The starting design is a nanobody, a single antibody domain, that has no well-defined modelled position on its target, the UPF0102 protein B5F78_12015 from Bacteroidales. All structures and binding changes here come from calculation, with nothing measured at the bench.

Target: MAEHNDLGKEGEDEAVRYLTEKGYCILHRNWRRGRNELDIIATKDGQLVFVEVKTRRNETYGHAEDAVNDRKIRTLVSLADSYIKKFELDLPARFDVITVIGEKPPFHIEHIENAFLPPIW

Starting nanobody: QVQLVESGGGLVRPGGSLRLSCAASGSISRLLYMGWYRQAPGKQRELVARIAFTGYINYADSVKGRFTISRDNAKNAVYLQMNSLKPEDTAVYYCNALSKKNLRQQYWGQGTQVTVSS

The predicted pose of the binder on its target:
């Protein structure tokens, strides 16, 4: 199955639409430090929410590919810490994963809240 | 502590325009976002537009393309330019803000009435 950059961009836009409908306030998209980035940074119910977005054309292969590996987790946690320090935020934080499935609207959304925890808990 | 004072509400014909202003006491750099909510009689208060400290803007679908939120850091103010107004935009409009450091501490203005009628 070939990856397609247009699907990734469309999936991230759909994730933002989904989060906005659910009452999230979007703070940033694609916030970078070096070569790594946080896809979506939002707030909801007094929490800072860092969202990793994954896209797939279809549901043929599934939930194992949706997992965020340990190396990626460490990278995302480090980026989130940098974001929090840079902007002097004093907020509880969580990490979510959104998987957007489909080639065109309507997309299927799978949203996993608290998909992983920072190493120290 | 932040106090929010709205102005600019009024009566306007359908298709008309209004500009709402919200002045904050103190620097808006302490705020995670500022924005506008509205409440029509018998309805729940709903988001209209919100601008985060990052400049990221959220609009309710019902106002996209017609309303524009903007921020002036020097004046500690946020504005809502409302164009192509419809009768369903009739509501009390409230300025709202959230603190960067105390997320449970929201600030609300007293509200300004906007009435759109033929």
């Amino acid at each position: 199955m070939a990856e397609h950059n247009d699907l990734g961009k469309e999936g991230e836009d759909e994730a933002v639409r989904y989060l906005t409908e659910k009452g999230y306030c979007i703070l940033h998209r694609n916030w970078r430090r070096g070569r790594n980035e946080l896809d979506i940074i939002a707030t909801k119910d007094g929490q800072l929410v860092f969202v990793e977005v994954k896209t797939r054309r279809n549901e043929t292969y599934g939930h194992a590919e949706d997992a965020v590996n340990d190396r990626k987790i460490r990278t995302l946690v480090s980026l989130a810490d940098s974001y929090i320090k840079k902007f002097e935020l004093d907020l509880p934080a969580r990490f979510d994963v959104i998987t957007v499935i489909g080639e065109k609207p309507p997309f299927h959304i799978e949203h996993i809240e608290n998909a992983f925890l920072p190493p120290i808990w | 502590q932040v106090q929010l004072v709205e102005s600019g509400g009024g009566l306007v014909r359908p298709g008309g325009s209004l500009r709402l202003s919200c002045a904050a006491s103190g620097s808006i750099s302490r705020l995670l976002y500022m924005g506008w909510y509205r409440q029509a009689p018998g309805k729940q208060r709903e988001l209209v537009a919100r601008i985060a400290f990052t400049g990221y803007i959220n609009y309710a679908d019902s106002v996209k393309g017609r309303f524009t939120i903007s921020r002036d850091n020097a004046k500690n103010a946020v504005y809502l330019q409302m164009n192509s107004l419809k009768p369903e935009d009739t509501a009390v409009y409230y300025c709202n803000a959230l603190s960067k450091k105390n997320l449970r501490q929201q600030y609300w203005g007293q509200g300004t009435q906007v009435t759109v009628s033929s």

Residues are numbered sequentially, not by an antibody scheme. Mutations are always in the binder, and each variant is compared with the working design, the best so far.

What do Phe53Leu and Tyr56Asn do in the binder's CDR2 loop, where neither original residue has a known partner? Predicted binding is reduced. The variant also lacks a reliable placement, so contacts cannot explain the drop.

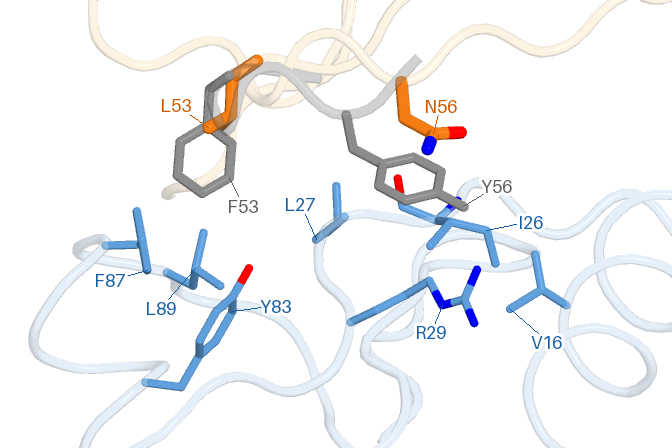
Phe53Leu and Tyr56Asn near target Leu27, Arg29 and Phe87, with old side chains gray, new ones orange and target residues blue. Throughout, dashed lines are the polar contacts of just the one model drawn; the text goes by what most predictions agree on, which may be fewer bonds.

How does the same unplaced loop respond to Phe53Trp, Tyr56Val and Asn58Arg? This variant ranks worse. Its position stays uncertain, and no single mutation can be blamed.

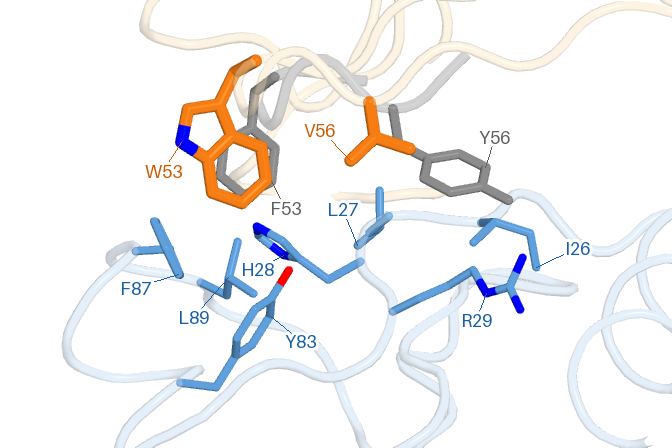
Phe53Trp and Tyr56Val near target Ile26, Leu27 and Phe87.

What about Phe53Tyr with Leu103Ala in CDR3, again with no established contacts to lose? Predicted binding is essentially unchanged, and the starting design stays. The variant does settle: Tyr53 lies against target Leu27 and Phe87 and hydrogen-bonds to Tyr83, while Ala103 meets target Gly46 and Leu91. Plausible contacts alone do not guarantee a gain.

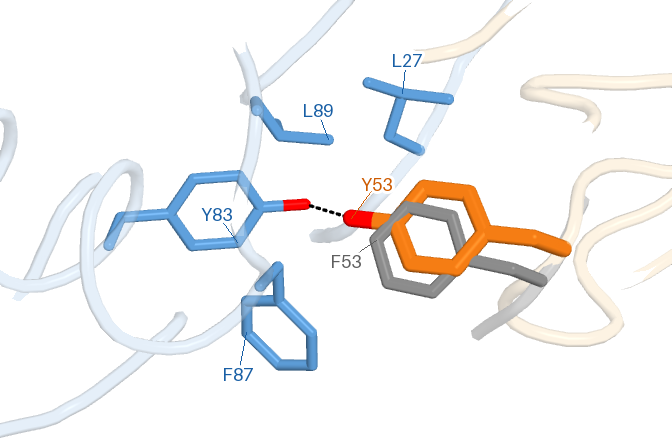
Phe53Tyr with target Leu27, Tyr83, Phe87 and Leu89.

How do Phe53Val, Tyr56Phe and Lys100Met fare, at positions whose partners are undefined? The calculation disfavors them. No dependable interface emerges to show why.

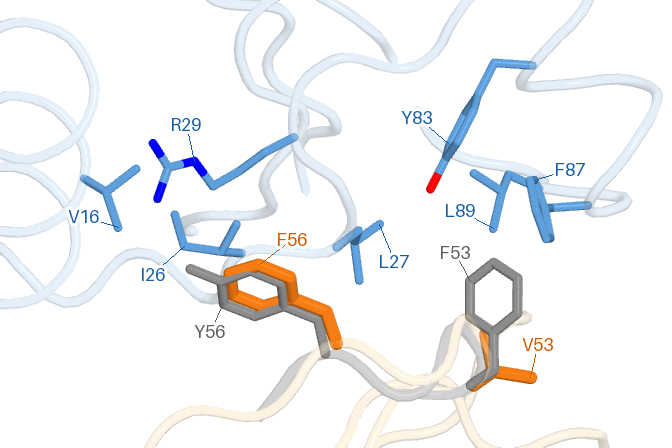
Phe53Val and Tyr56Phe near target Ile26, Arg29 and Phe87.

What follows from Leu98Gln, which makes another unplaced CDR3 residue polar? It is predicted to improve binding and becomes the working design. The nanobody now settles on the target, although Gln98 has no consistent partner there. The effect is probably indirect, perhaps through the loop's shape.

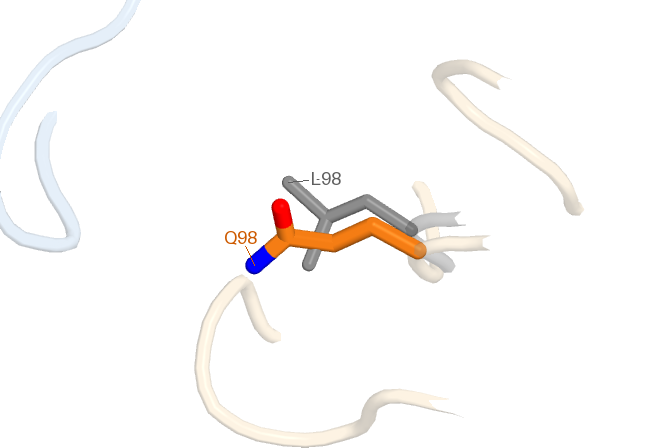
Leu98Gln, with no target residue close enough to draw.

What happens with Leu32Ser, Asn58Gln and Leu103Phe, when Leu32 in CDR1 rests on target Leu27, Asn58 on Cys25, and Leu103 on Gly46, Gln47 and Leu91? Predicted binding falls sharply, and the placement becomes unreliable. Serine may give up useful hydrophobic contact, but the other mutations could contribute.

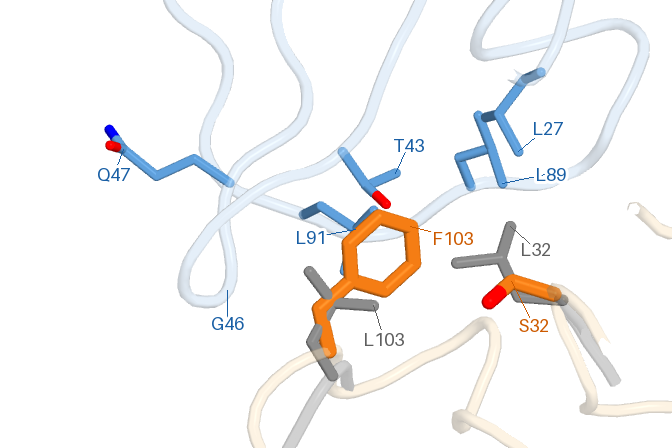
Leu32Ser and Leu103Phe near target Leu27, Gly46 and Leu91.

How do Phe53Tyr, Thr54Ala and Asn102Asp compare? Phe53 touches target Phe87, Thr54 contacts Leu27 and His28 and hydrogen-bonds to the Leu27 backbone, and Asn102 grazes Asp90 and Leu91. The variant ranks far worse, with no clear docking position. Alanine lacks threonine's hydroxyl, and Asp102 could repel target Asp90, so there are several suspects.

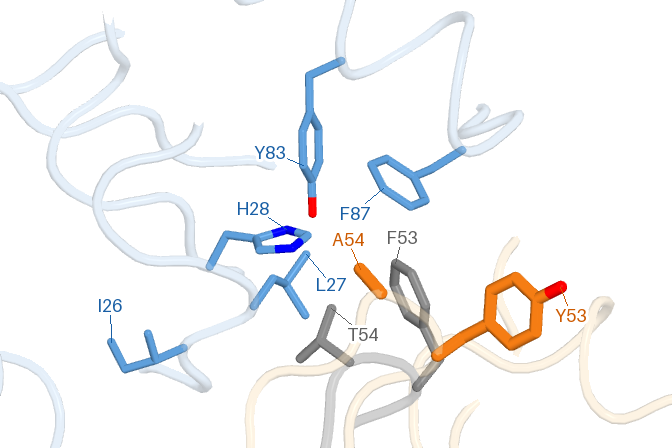
Phe53Tyr and Thr54Ala near target Leu27, His28 and Phe87.

What do Asn102Pro and Leu103Ile do, with Asn102 skimming target Asp90 and Leu91, and Leu103 against Gly46, Gln47 and Leu91? They are predicted to impair binding, and the fit becomes uncertain. Proline and isoleucine both restrict the backbone, which might distort CDR3.

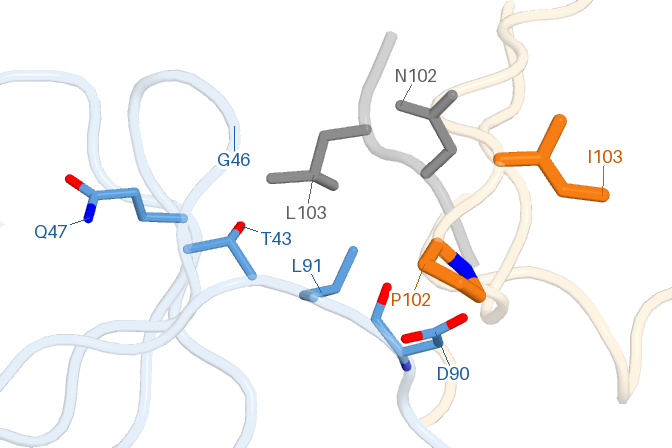
Asn102Pro and Leu103Ile in an overlay of the two designs, near target Gly46, Asp90 and Leu91.

What is the effect of Ala52Ile and Phe53Ile, where Ala52 just reaches target Ile26 and Leu27, and Phe53 meets Phe87? Predicted binding drops, leaving no trustworthy placement. Isoleucine may be too bulky at 52, or a poor substitute for the ring at 53.

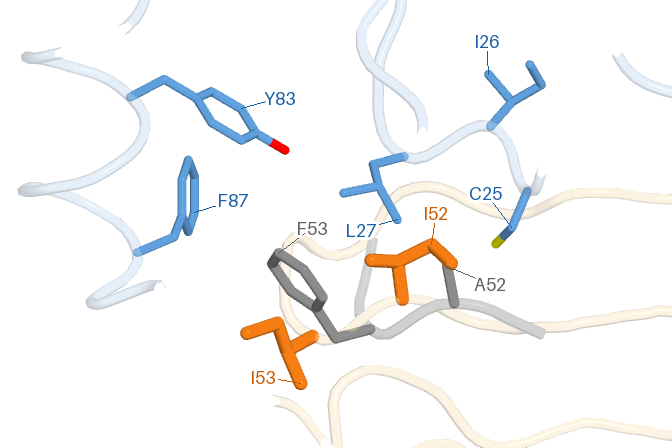
Ala52Ile and Phe53Ile near target Ile26, Leu27 and Phe87.

How does Leu103Asp fare, putting a charge where leucine contacts target Gly46, Gln47 and Leu91? The calculation favors it, and it is carried forward. Asp103 has no lasting target contact. Binder Leu32 shifts from target Leu27 to Leu91, Tyr33 reaches Cys25, and Asn102 forms a backbone hydrogen bond with Asp90. Removing the leucine may let both loops seat better.

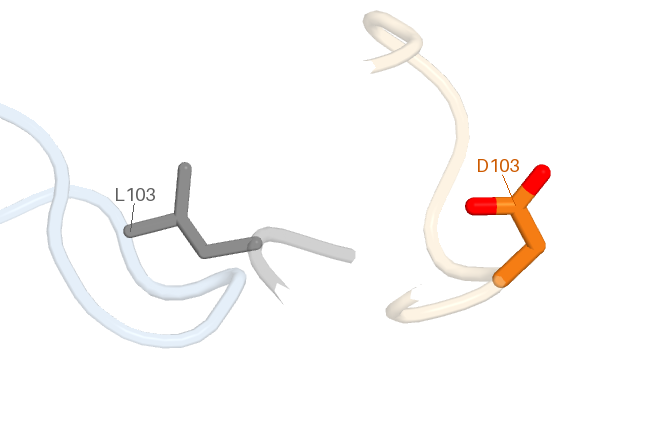
Leu103Asp in an overlay of the two designs, with no target residue close enough to draw.

What comes of Thr54Asn, Lys100Arg and Asn102Arg? Thr54 holds target Leu27 and His28, Lys100 and Asn102 touch target Leu89 and Pro92 respectively, and both pair backbone to backbone with Asp90. Predicted binding is greatly reduced, and no arrangement is convincing. Larger side chains may disturb these close backbone approaches, though the mutations cannot be separated.

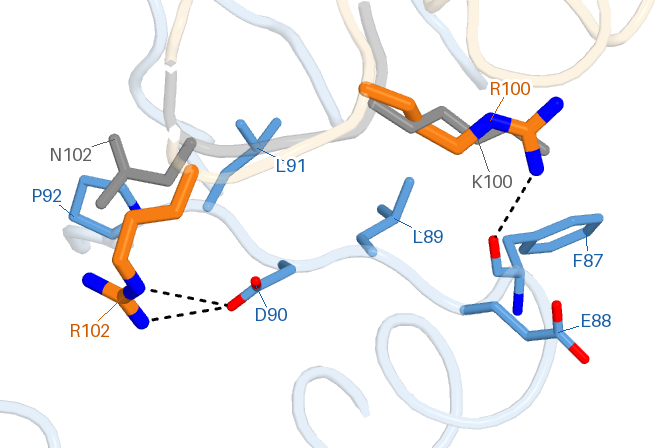
Lys100Arg and Asn102Arg near target Leu89, Asp90 and Pro92.

What about Tyr33Leu, Ala52Pro and Asn58Asp, when Tyr33 touches target Cys25, Ala52 brushes Cys25, Ile26 and Leu27, and Asn58 hydrogen-bonds to Thr20? The variant ranks better and becomes the working design. Leu33 keeps the Cys25 contact, Pro52 nestles against Cys25 and Leu27, and Asp58 only grazes Thr20 and Tyr24. Binder Leu32 and Tyr56 gain contact with target Leu27 as Phe53 loses it, and Arg50 hydrogen-bonds to the Gly23 backbone. Compact nonpolar side chains seem to suit this strand, but the credit belongs to the group.

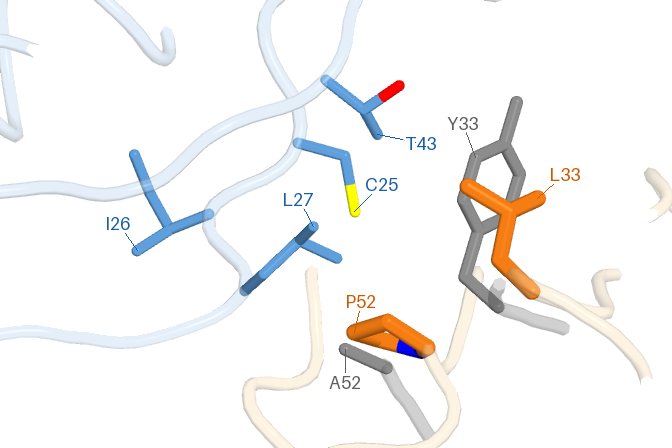
Tyr33Leu and Ala52Pro with target Cys25, Leu27 and Thr43.

How much does Lys101Ser matter, given that the lysine only brushes target Asp90 and Leu91? Predicted binding is reduced. Serine brushes the same pair, but the interface shifts: despite new contacts from Leu33, Phe53 and Tyr56, binder Leu32 leaves target Leu27, Arg50 leaves Cys25, and Thr54 loses its hydrogen bond. Lysine's charge may help position the loop near acidic Asp90.

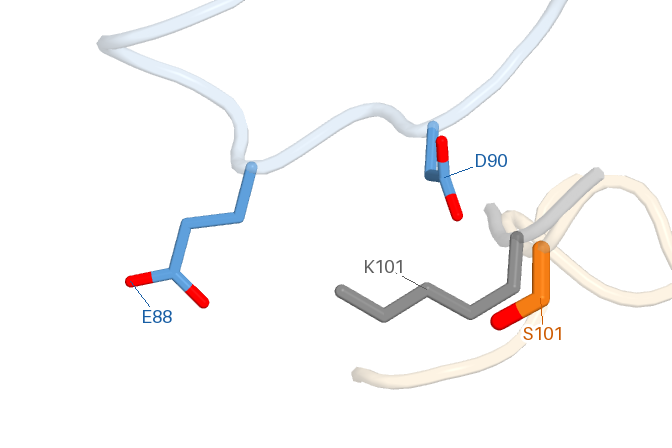
Lys101Ser with target Glu88 and Asp90.

What do Leu33Ile, Arg50Tyr and Thr54Lys do, where Leu33 and Arg50 share target Cys25, and Arg50 and Thr54 hydrogen-bond to the Gly23 and Leu27 backbones? The calculation strongly disfavors them and cannot place the variant securely. Both hydrogen bonds are plausibly disrupted.

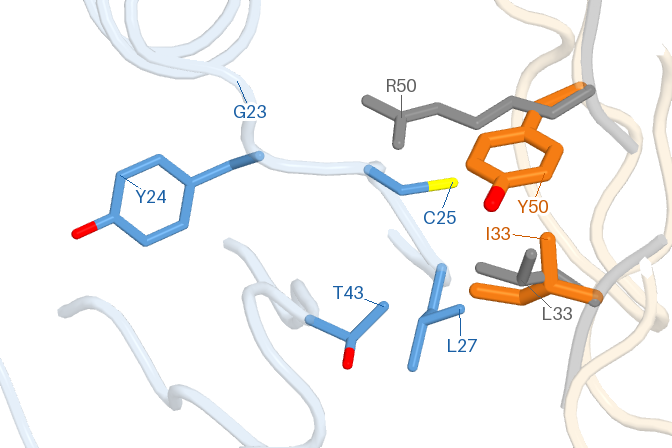
Leu33Ile and Arg50Tyr in an overlay of the two designs, near target Gly23, Tyr24 and Cys25.

How do Leu32Met, Thr54Ile and Asp58Gln rank? Leu32 contacts target Leu27, Thr43 and Leu91, Thr54 holds Leu27 and His28, and Asp58 skims Thr20 and Tyr24. They rank far worse, with the binder's position in doubt. Isoleucine branches like threonine but has no hydroxyl, which is one possible cause.

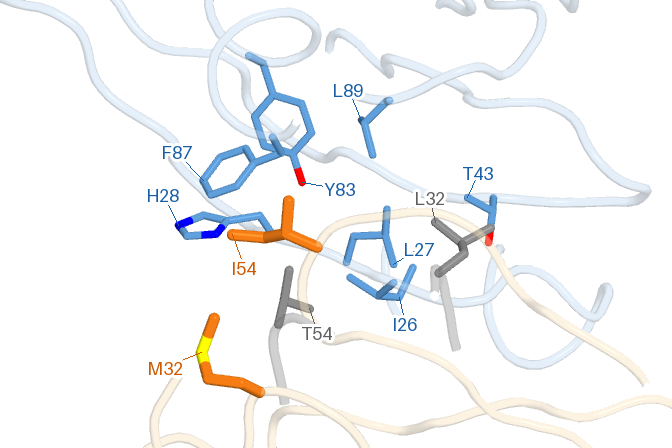
Leu32Met and Thr54Ile near target Leu27, His28 and Thr43.

What does Tyr56Phe change, removing the hydroxyl from a ring that spans target Ile26, Leu27, His28 and Arg29? Predicted binding stays about level, and tyrosine is retained. Phe56 touches only Ile26 and Arg29, suggesting that the hydroxyl and the other contacts add little.

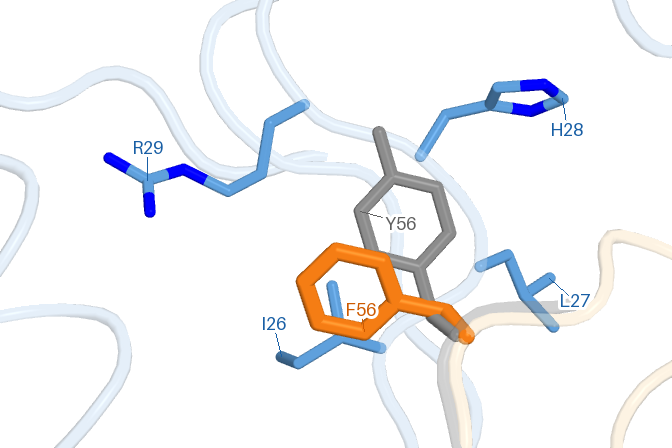
Tyr56Phe with target Ile26, Leu27, His28 and Arg29.

What happens when Leu32Tyr alone puts a ring among target Leu27, Thr43 and Leu91? It is predicted to impair binding severely, and a defined fit disappears. Together with the serine and methionine variants, this suggests that the site needs leucine's particular size and shape.

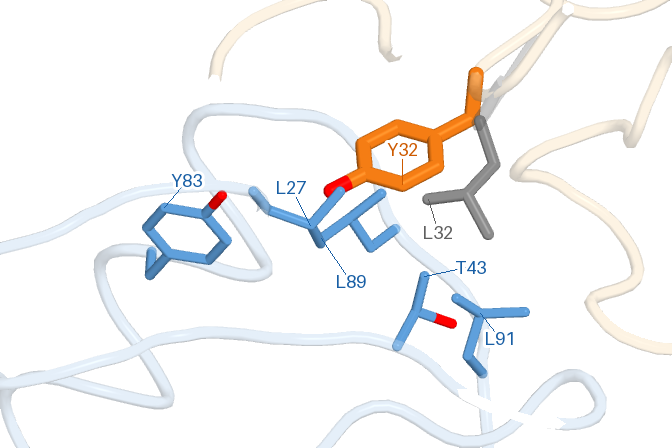
Leu32Tyr in an overlay of the two designs, near target Leu27, Thr43 and Leu91.

What about Ile57Thr and Arg104Gly, replacing residues that have no regular target contact? Predicted binding is improved, and both are kept. Thr57 stays clear of the target, Gly104 grazes target Gly46 and Leu91, and binder Lys101 now rests on Asp90. Tyr56 releases target Leu27 and His28, and Asn102 loses its backbone bond to Asp90. Glycine may let CDR3 relax, but the contacts give no clear explanation.

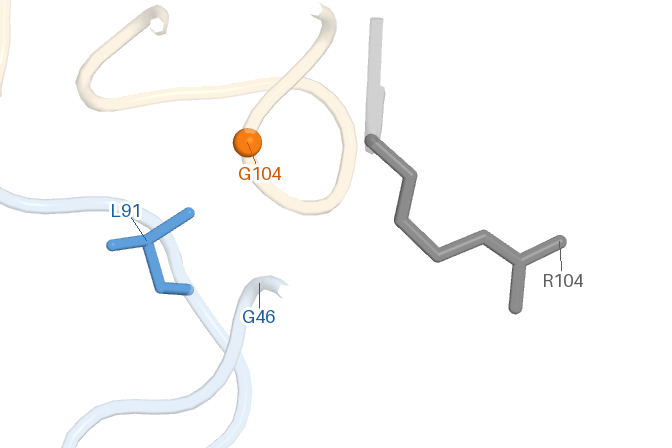
Arg104Gly with target Gly46 and Leu91.

This variant is the overall best, with far better predicted binding than the start and a confidently modelled interface. It carries Tyr33Leu, Ala52Pro, Ile57Thr, Asn58Asp, Leu98Gln, Leu103Asp and Arg104Gly.

Final nanobody: QVQLVESGGGLVRPGGSLRLSCAASGSISRLLLMGWYRQAPGKQRELVARIPFTGYTDYADSVKGRFTISRDNAKNAVYLQMNSLKPEDTAVYYCNAQSKKNDGQQYWGQGTQVTVSS

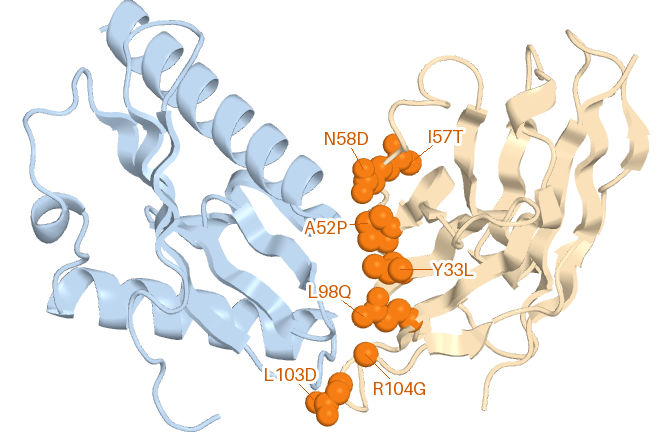
The final complex, with the target pale blue, the binder pale orange and side chains that differ from the start as orange spheres.

On the target strand from Cys25 to Arg29, the predictions favor closely fitting nonpolar side chains: binder Leu33 and Pro52 on Cys25, and Leu32 between Leu27, Thr43 and Leu91. They also favor rings at binder 53, against target Phe87, and at 56, against Ile26 and Arg29, where tyrosine and phenylalanine serve about equally.

The favored polar contacts largely reach the target's backbone, from binder Arg50 to Gly23, Thr54 to Leu27, and Lys100 to Phe87 and Asp90. Lys100 also lies along target Leu89, and Lys101 beside acidic Asp90. At binder 98 and 103, polar residues that stay off the target are preferred to leucine.

The calculations argue most directly against tyrosine at binder 32 and serine at 101. Replacing Thr54 also looks risky: every such variant ranks far worse, although each carries other mutations too.